Shaping a minibinder against a MIP18 family-like protein

We begin with a small helical binder of 89 residues, lying against a surface made mostly of loops. Its target is a MIP18 family-like domain-containing protein from an unclassified Candidatus Omnitrophota bacterium, and the sequence may cover just one domain of that protein.

The target: MPTREEVIEAVKQVYDPEIPVNVYDLGLIYEINVQGQKVVLKMTLTSQGCPSARELPDMVRTRIAVLPNVQDVDVQLVWDPAWNPSMISPQGKQILKLEDEY

The starting binder: QHHYSPEITEAIIPVRVFGNKLVEKLEEAGLEGEIPERIEKLNKIEERIKKSSKNARKFLKAYRRLKKEGETLENLKKMFDYAVKEILQ

Every structure you will meet is a computed model, and every verdict rests on a prediction of the interface, with no affinity measured.

The binder's first helix runs across the site. Its Thr9, Ile12 and Ile13 lie along the target's Glu18 to Pro20, with Ile13 also reaching the target's Trp83, and its Val17 rests on the target's Pro85. Binder Arg16 forms a salt bridge with target Asp16 and a hydrogen bond to target Thr46, whose backbone also bonds to binder Asn20.

From the second helix, Asn43 hydrogen-bonds to the backbone of target Gly49, and Lys50 pairs with target Glu18. That glutamate also bonds to Tyr4 in the binder's opening loop. In the third helix, Arg64 pairs with target Glu101.

All mutations are in the binder. Each candidate is built on, and compared with, the best design so far, which we call the baseline.

1. S53D is predicted to be neutral. Neither serine nor aspartate at this third-helix position keeps a contact with the target, so the new charge presumably has nothing to act on. The starting design remains the baseline.

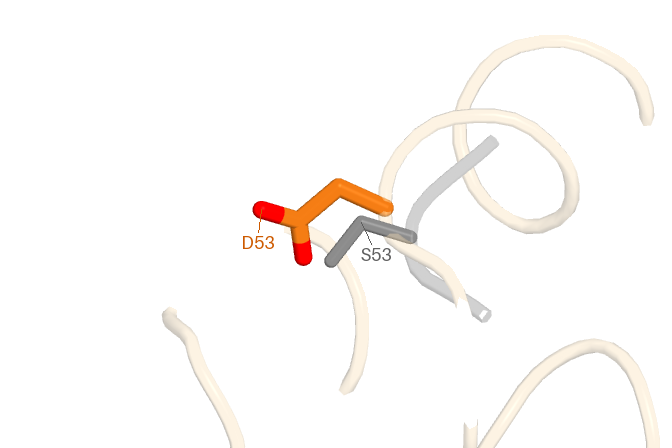
S53D, with no target residue near enough to draw; in the close-ups, the old side chain is gray, the new one orange and target residues blue. Dashes in these pictures mark polar contacts in a single prediction; the discussion ignores those that don't recur across predictions.

2. With P14L, predicted binding is much stronger. The proline in the first helix has no lasting contact, whereas leucine packs against the target's Tyr102. Binder Glu10 gains a hydrogen bond to the same tyrosine, while binder Ile12 loosens its hold on target Glu18 and Ile19. Leucine offers a nonpolar surface for an aromatic ring and restores the backbone hydrogen-bond donor that proline lacks, so both packing and helix quality may contribute. We carry P14L forward.

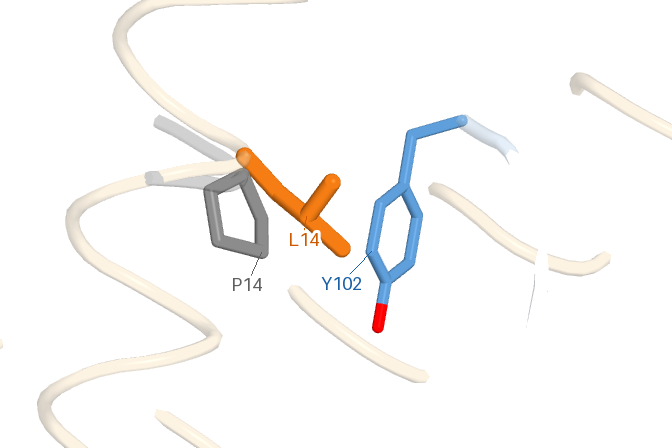
P14L beside the target's Tyr102.

3. R16L+N43A+K50G scores far below the baseline. The original side chains supply salt bridges to target Asp16 and Glu18 and hydrogen bonds to target Thr46 and Gly49. None of the replacements can do that chemistry, and the model no longer places the binder reliably. We cannot apportion the loss among the three, and we keep none.

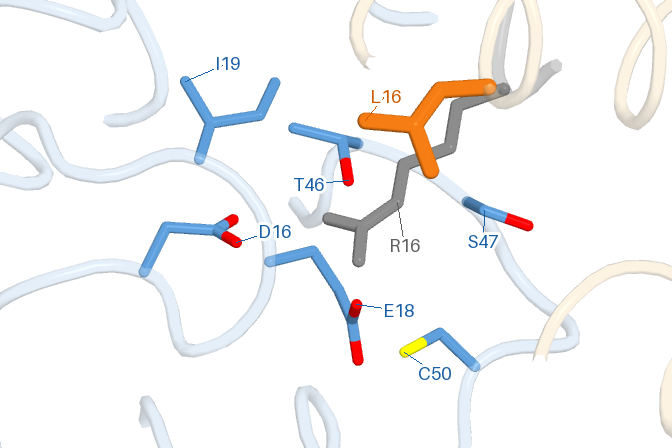
R16L among the target's Asp16, Glu18, Ile19, Thr46, Ser47 and Cys50.

4. I13M is a poorer predicted binder. In the baseline, this first-helix isoleucine packs against target Ile19. Methionine keeps that contact and extends to the target's Trp83, Leu96 and Leu98, so the contacts alone do not explain the drop. Perhaps a long, flexible chain fits less well than a compact, branched one. Isoleucine stays.

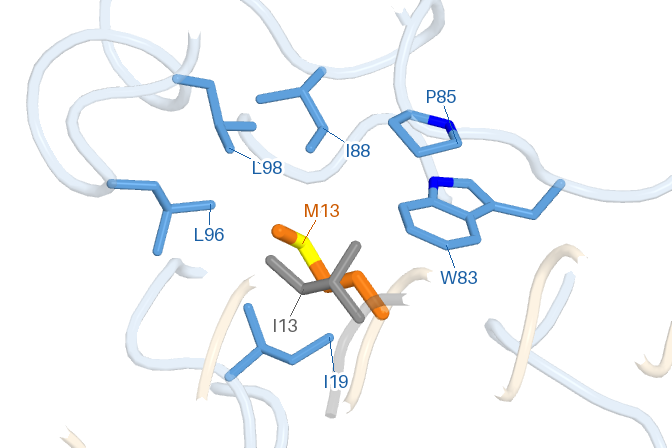
I13M with the target's Ile19, Trp83, Pro85, Ile88, Leu96 and Leu98.

5. For I12V+N43Y+E46K, predicted affinity decreases. Binder Val12 packs on target Glu18, and binder Lys46 forms a salt bridge with it, where the old residues only graze it. Binder Arg16 pairs with it too. However, Tyr43 trades the hydrogen bond to target Gly49 for packing on target Pro51, binder Tyr4 loses its bond to Glu18, and binder Glu47 comes close to that like charge. Any of these might offset the new salt bridges. The baseline stands.

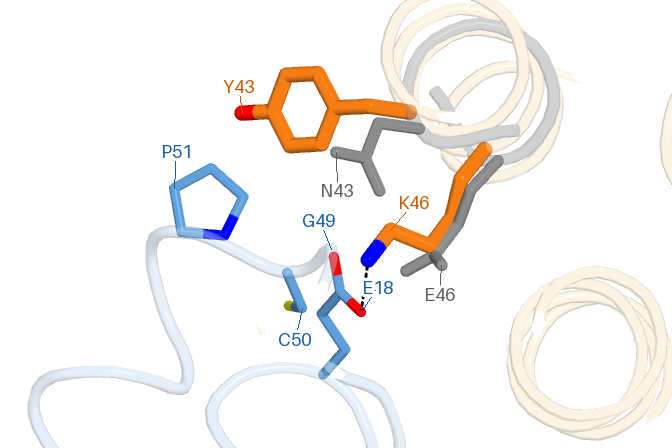
N43Y and E46K near the target's Glu18, Gly49, Cys50 and Pro51.

6. G19Q is predicted to be beneficial. Glycine in the first helix makes no steady contact, and glutamine only brushes the target's Ser47 and Gly49. Around target Glu18, binder Arg16 gains a salt bridge and Ile12 regains its packing, although Tyr4 loses its hydrogen bond and binder Glu46 draws near with the same charge. Since glutamine favors a helix more than glycine does, the gain may come from steadying the helix that presents Arg16. G19Q joins the baseline.

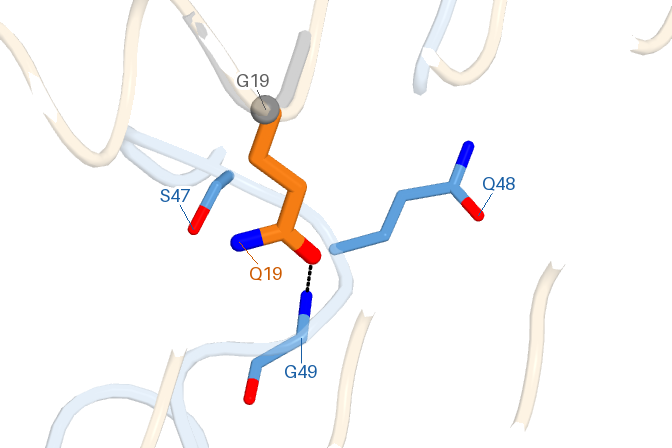
G19Q next to the target's Ser47, Gln48 and Gly49.

7. T9S scores far below the baseline. Threonine, early in the first helix, lightly touches the target's Pro20 and Leu96, and serine, one methyl group smaller, loses that touch. Binder Ile12's packing and Arg16's salt bridge with target Glu18 also disappear. The methyl may help seat the helix, though such faint contacts hardly account for so large a loss. We keep threonine.

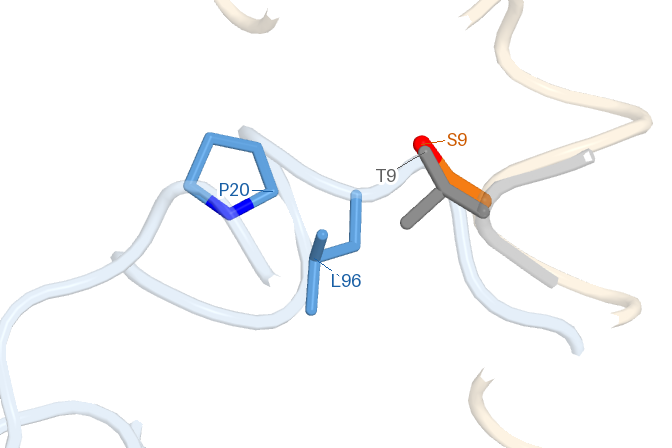
T9S with the target's Pro20 and Leu96.

8. G33D+E40K+Y63F leaves predicted binding about the same. Positions 33 and 40, in the second helix, stay clear of the target, and position 63, in the third, skims target Tyr102 with or without its hydroxyl. Binder Arg16 loses its salt bridge to target Asp16, which suggests that this particular pairing is dispensable. The baseline is unchanged.

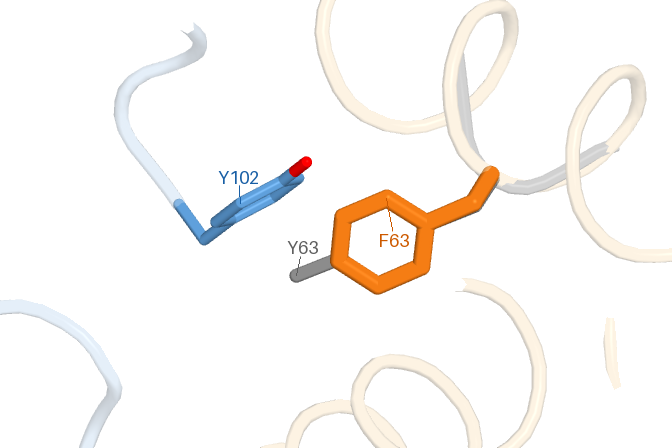
Y63F near the target's Tyr102.

9. K44Q is predicted to be neutral. Although it neighbors Asn43 in the binder's second helix, this position has no stable partner on the target before or after, so its charge appears to matter little. We leave lysine in place.

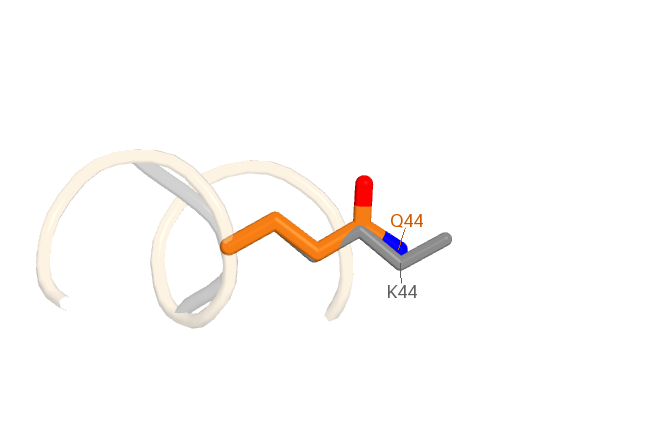
K44Q, with no target residue close enough to be shown.

10. N20M is predicted to be strongly deleterious. In the baseline, this first-helix asparagine hydrogen-bonds to the backbone of target Thr46 and Trp83 and packs against target Ser47. Methionine has no amide to make those bonds, and the model finds no dependable binding position. A likely reading is that asparagine anchors the helix between two target loops. It stays.

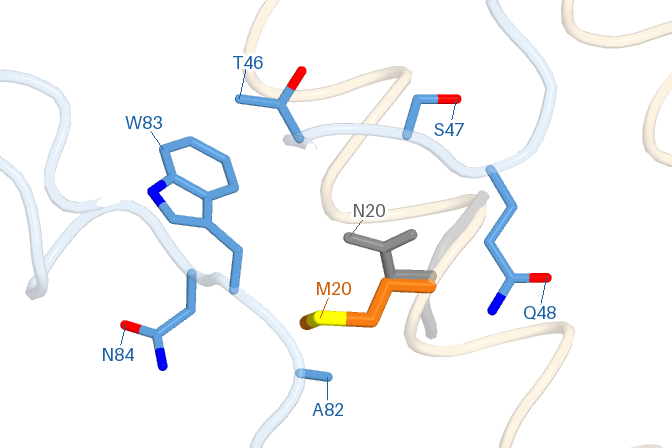
N20M amid the target's Thr46, Ser47, Gln48, Ala82, Trp83 and Asn84.

11. K50Y is a much poorer predicted binder. The second-helix lysine both packs against target Glu18 and forms a salt bridge with it. Tyrosine preserves only the packing, which points to the positive charge as the valuable part, though the ring's bulk could also hurt. Lysine is retained.

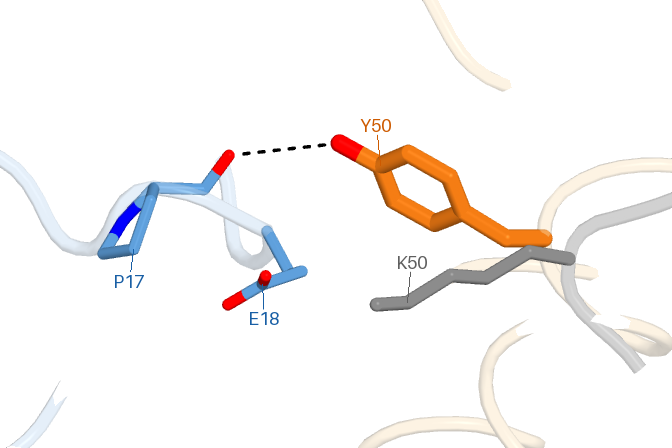
K50Y facing the target's Pro17 and Glu18.

12. E28K scores level with the baseline. Neither side chain at this first-helix position engages the target, which probably explains why even a charge reversal passes unnoticed. We do not adopt it.

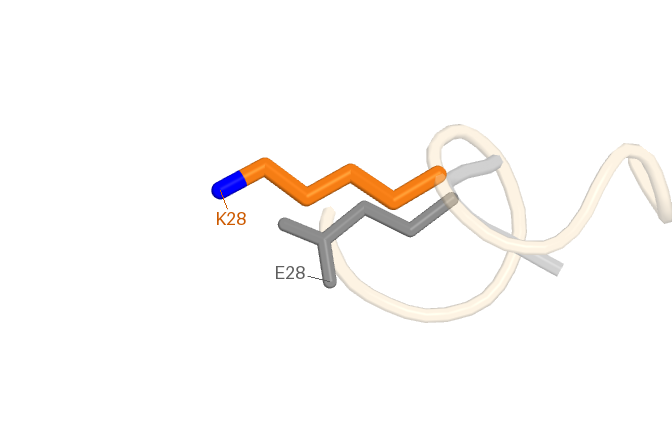
E28K, with no target residue within drawing range.

13. With R16Y, predicted affinity decreases sharply. The baseline arginine bridges to the target's Asp16 and Glu18, hydrogen-bonds to its Thr46 and packs along its Thr46 and Ser47. With tyrosine, the binder's placement becomes uncertain. A rigid, neutral ring seemingly cannot replace a long, charged hydrogen-bond donor in this acidic pocket. That fits the earlier candidate containing R16L, and here the position is tested alone. Arginine stays.

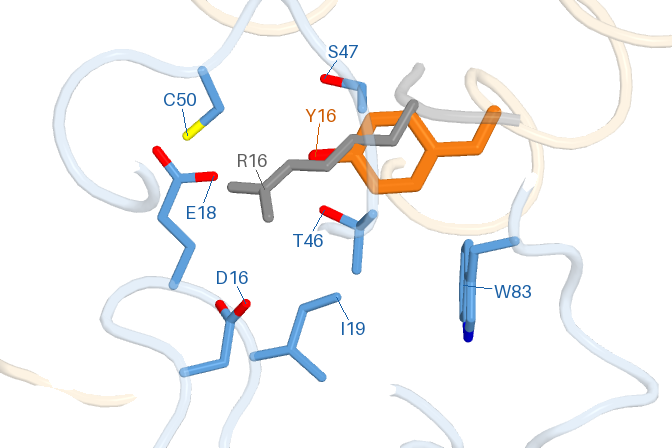
R16Y surrounded by the target's Asp16, Glu18, Ile19, Thr46, Ser47, Cys50 and Trp83.

14. V17D+E27K+Y63F is a better predicted binder. In the first helix, aspartate packs on target Pro85 just as valine does, and position 27 remains out of contact. Phe63 gives up its slight touch on target Tyr102. Meanwhile, binder Ile13 exchanges target Trp83 for Pro85, and binder Glu10 and Ile12 lose some packing. These shifts offer no clear explanation, and no mutation is tested alone, so the credit belongs to the set. All three enter the baseline.

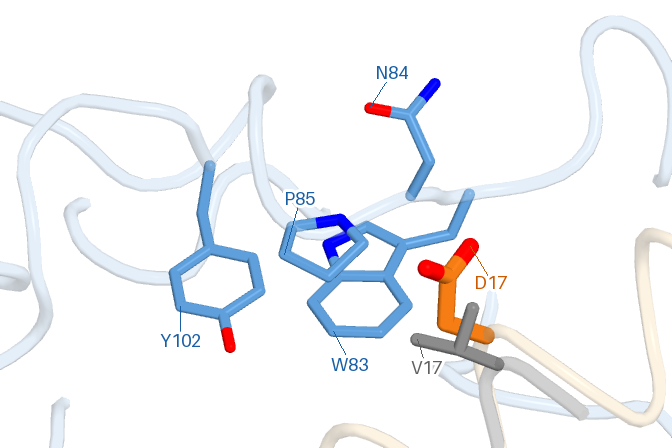
V17D with the target's Trp83, Asn84, Pro85 and Tyr102.

15. For Y4H+T9S+N20Q, predicted binding is much weaker. His4 hydrogen-bonds to target Glu18 where tyrosine packs against it, and Ser9 this time keeps the light touch on target Pro20 and Leu96. Gln20 holds the backbone of target Thr46 but loses that of Trp83. Binder His2 also loses its backbone bond to target Pro17, and Arg16 its salt bridge to target Glu18. The longer amide may fit poorly, but T9S is costly by itself, so we cannot single out N20Q. The baseline holds.

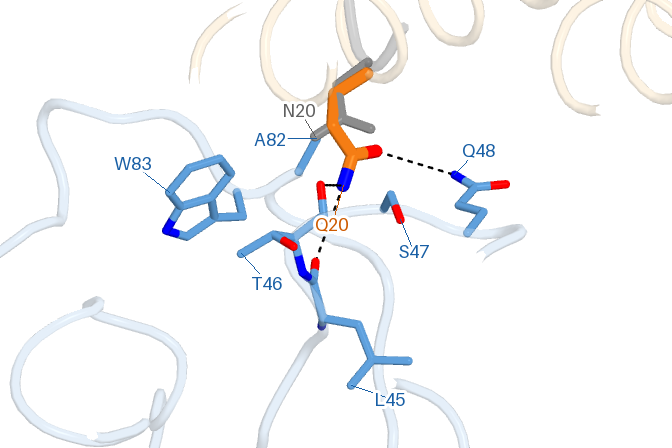
N20Q among the target's Leu45, Thr46, Ser47, Gln48, Ala82 and Trp83.

16. S53P is predicted to be neutral. Like aspartate earlier, proline at this third-helix position makes no lasting contact. Binder Glu10 regains packing on target Tyr102, to no evident effect, and the baseline keeps its serine.

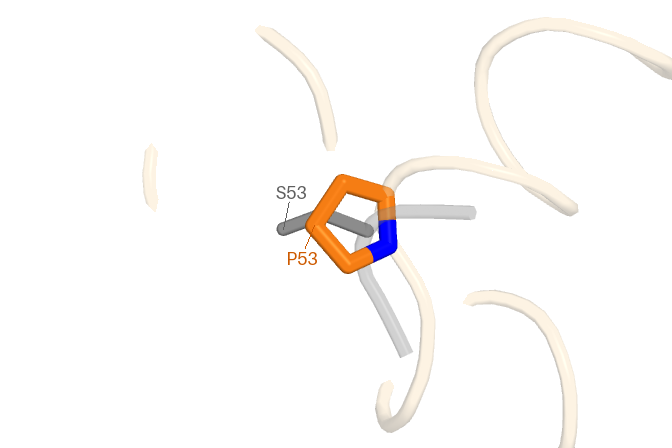
S53P, with no target residue nearby to draw.

The best design is therefore candidate 14, carrying P14L+V17D+G19Q+E27K+Y63F. It scores far above the start, and its interface is modelled with confidence.

Its sequence: QHHYSPEITEAIILVRDFQNKLVEKLKEAGLEGEIPERIEKLNKIEERIKKSSKNARKFLKAFRRLKKEGETLENLKKMFDYAVKEILQ

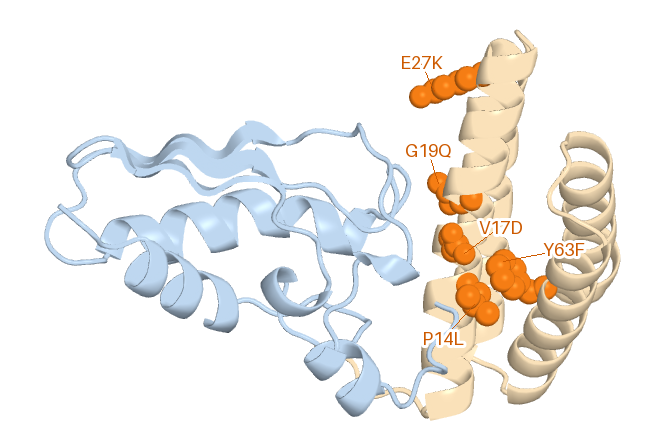
The whole final complex, with the target in pale blue, the binder in pale orange and side chains that differ from the start as orange spheres.

So what does this target want? The predictions favor a precise polar center. Binder position 16 calls for arginine, reaching the target's Glu18 and Thr46, and position 50 for a positive side chain such as lysine, also paired with Glu18. Position 20 calls for asparagine, whose short amide spans the backbone of target Thr46 and Trp83. Binder Asn43, bonded to target Gly49, looks worth keeping, although it is only ever changed alongside other residues.

Around that center, the predictions favor well-fitted packing along the binder's first helix: threonine at 9, isoleucine at 13 against target Ile19 and Pro85, and leucine at 14 against target Tyr102. They also prefer leucine and glutamine to the helix-weakening proline and glycine at 14 and 19, and they favor Asp17, Lys27 and Phe63 as a set.

They argue against putting nonpolar or aromatic side chains in place of the polar anchors, against trimming Thr9, and against assuming that extra contacts mean stronger predicted binding. The mutations tried at binder positions 28, 33, 40, 44 and 53, away from the interface, offer no predicted gain.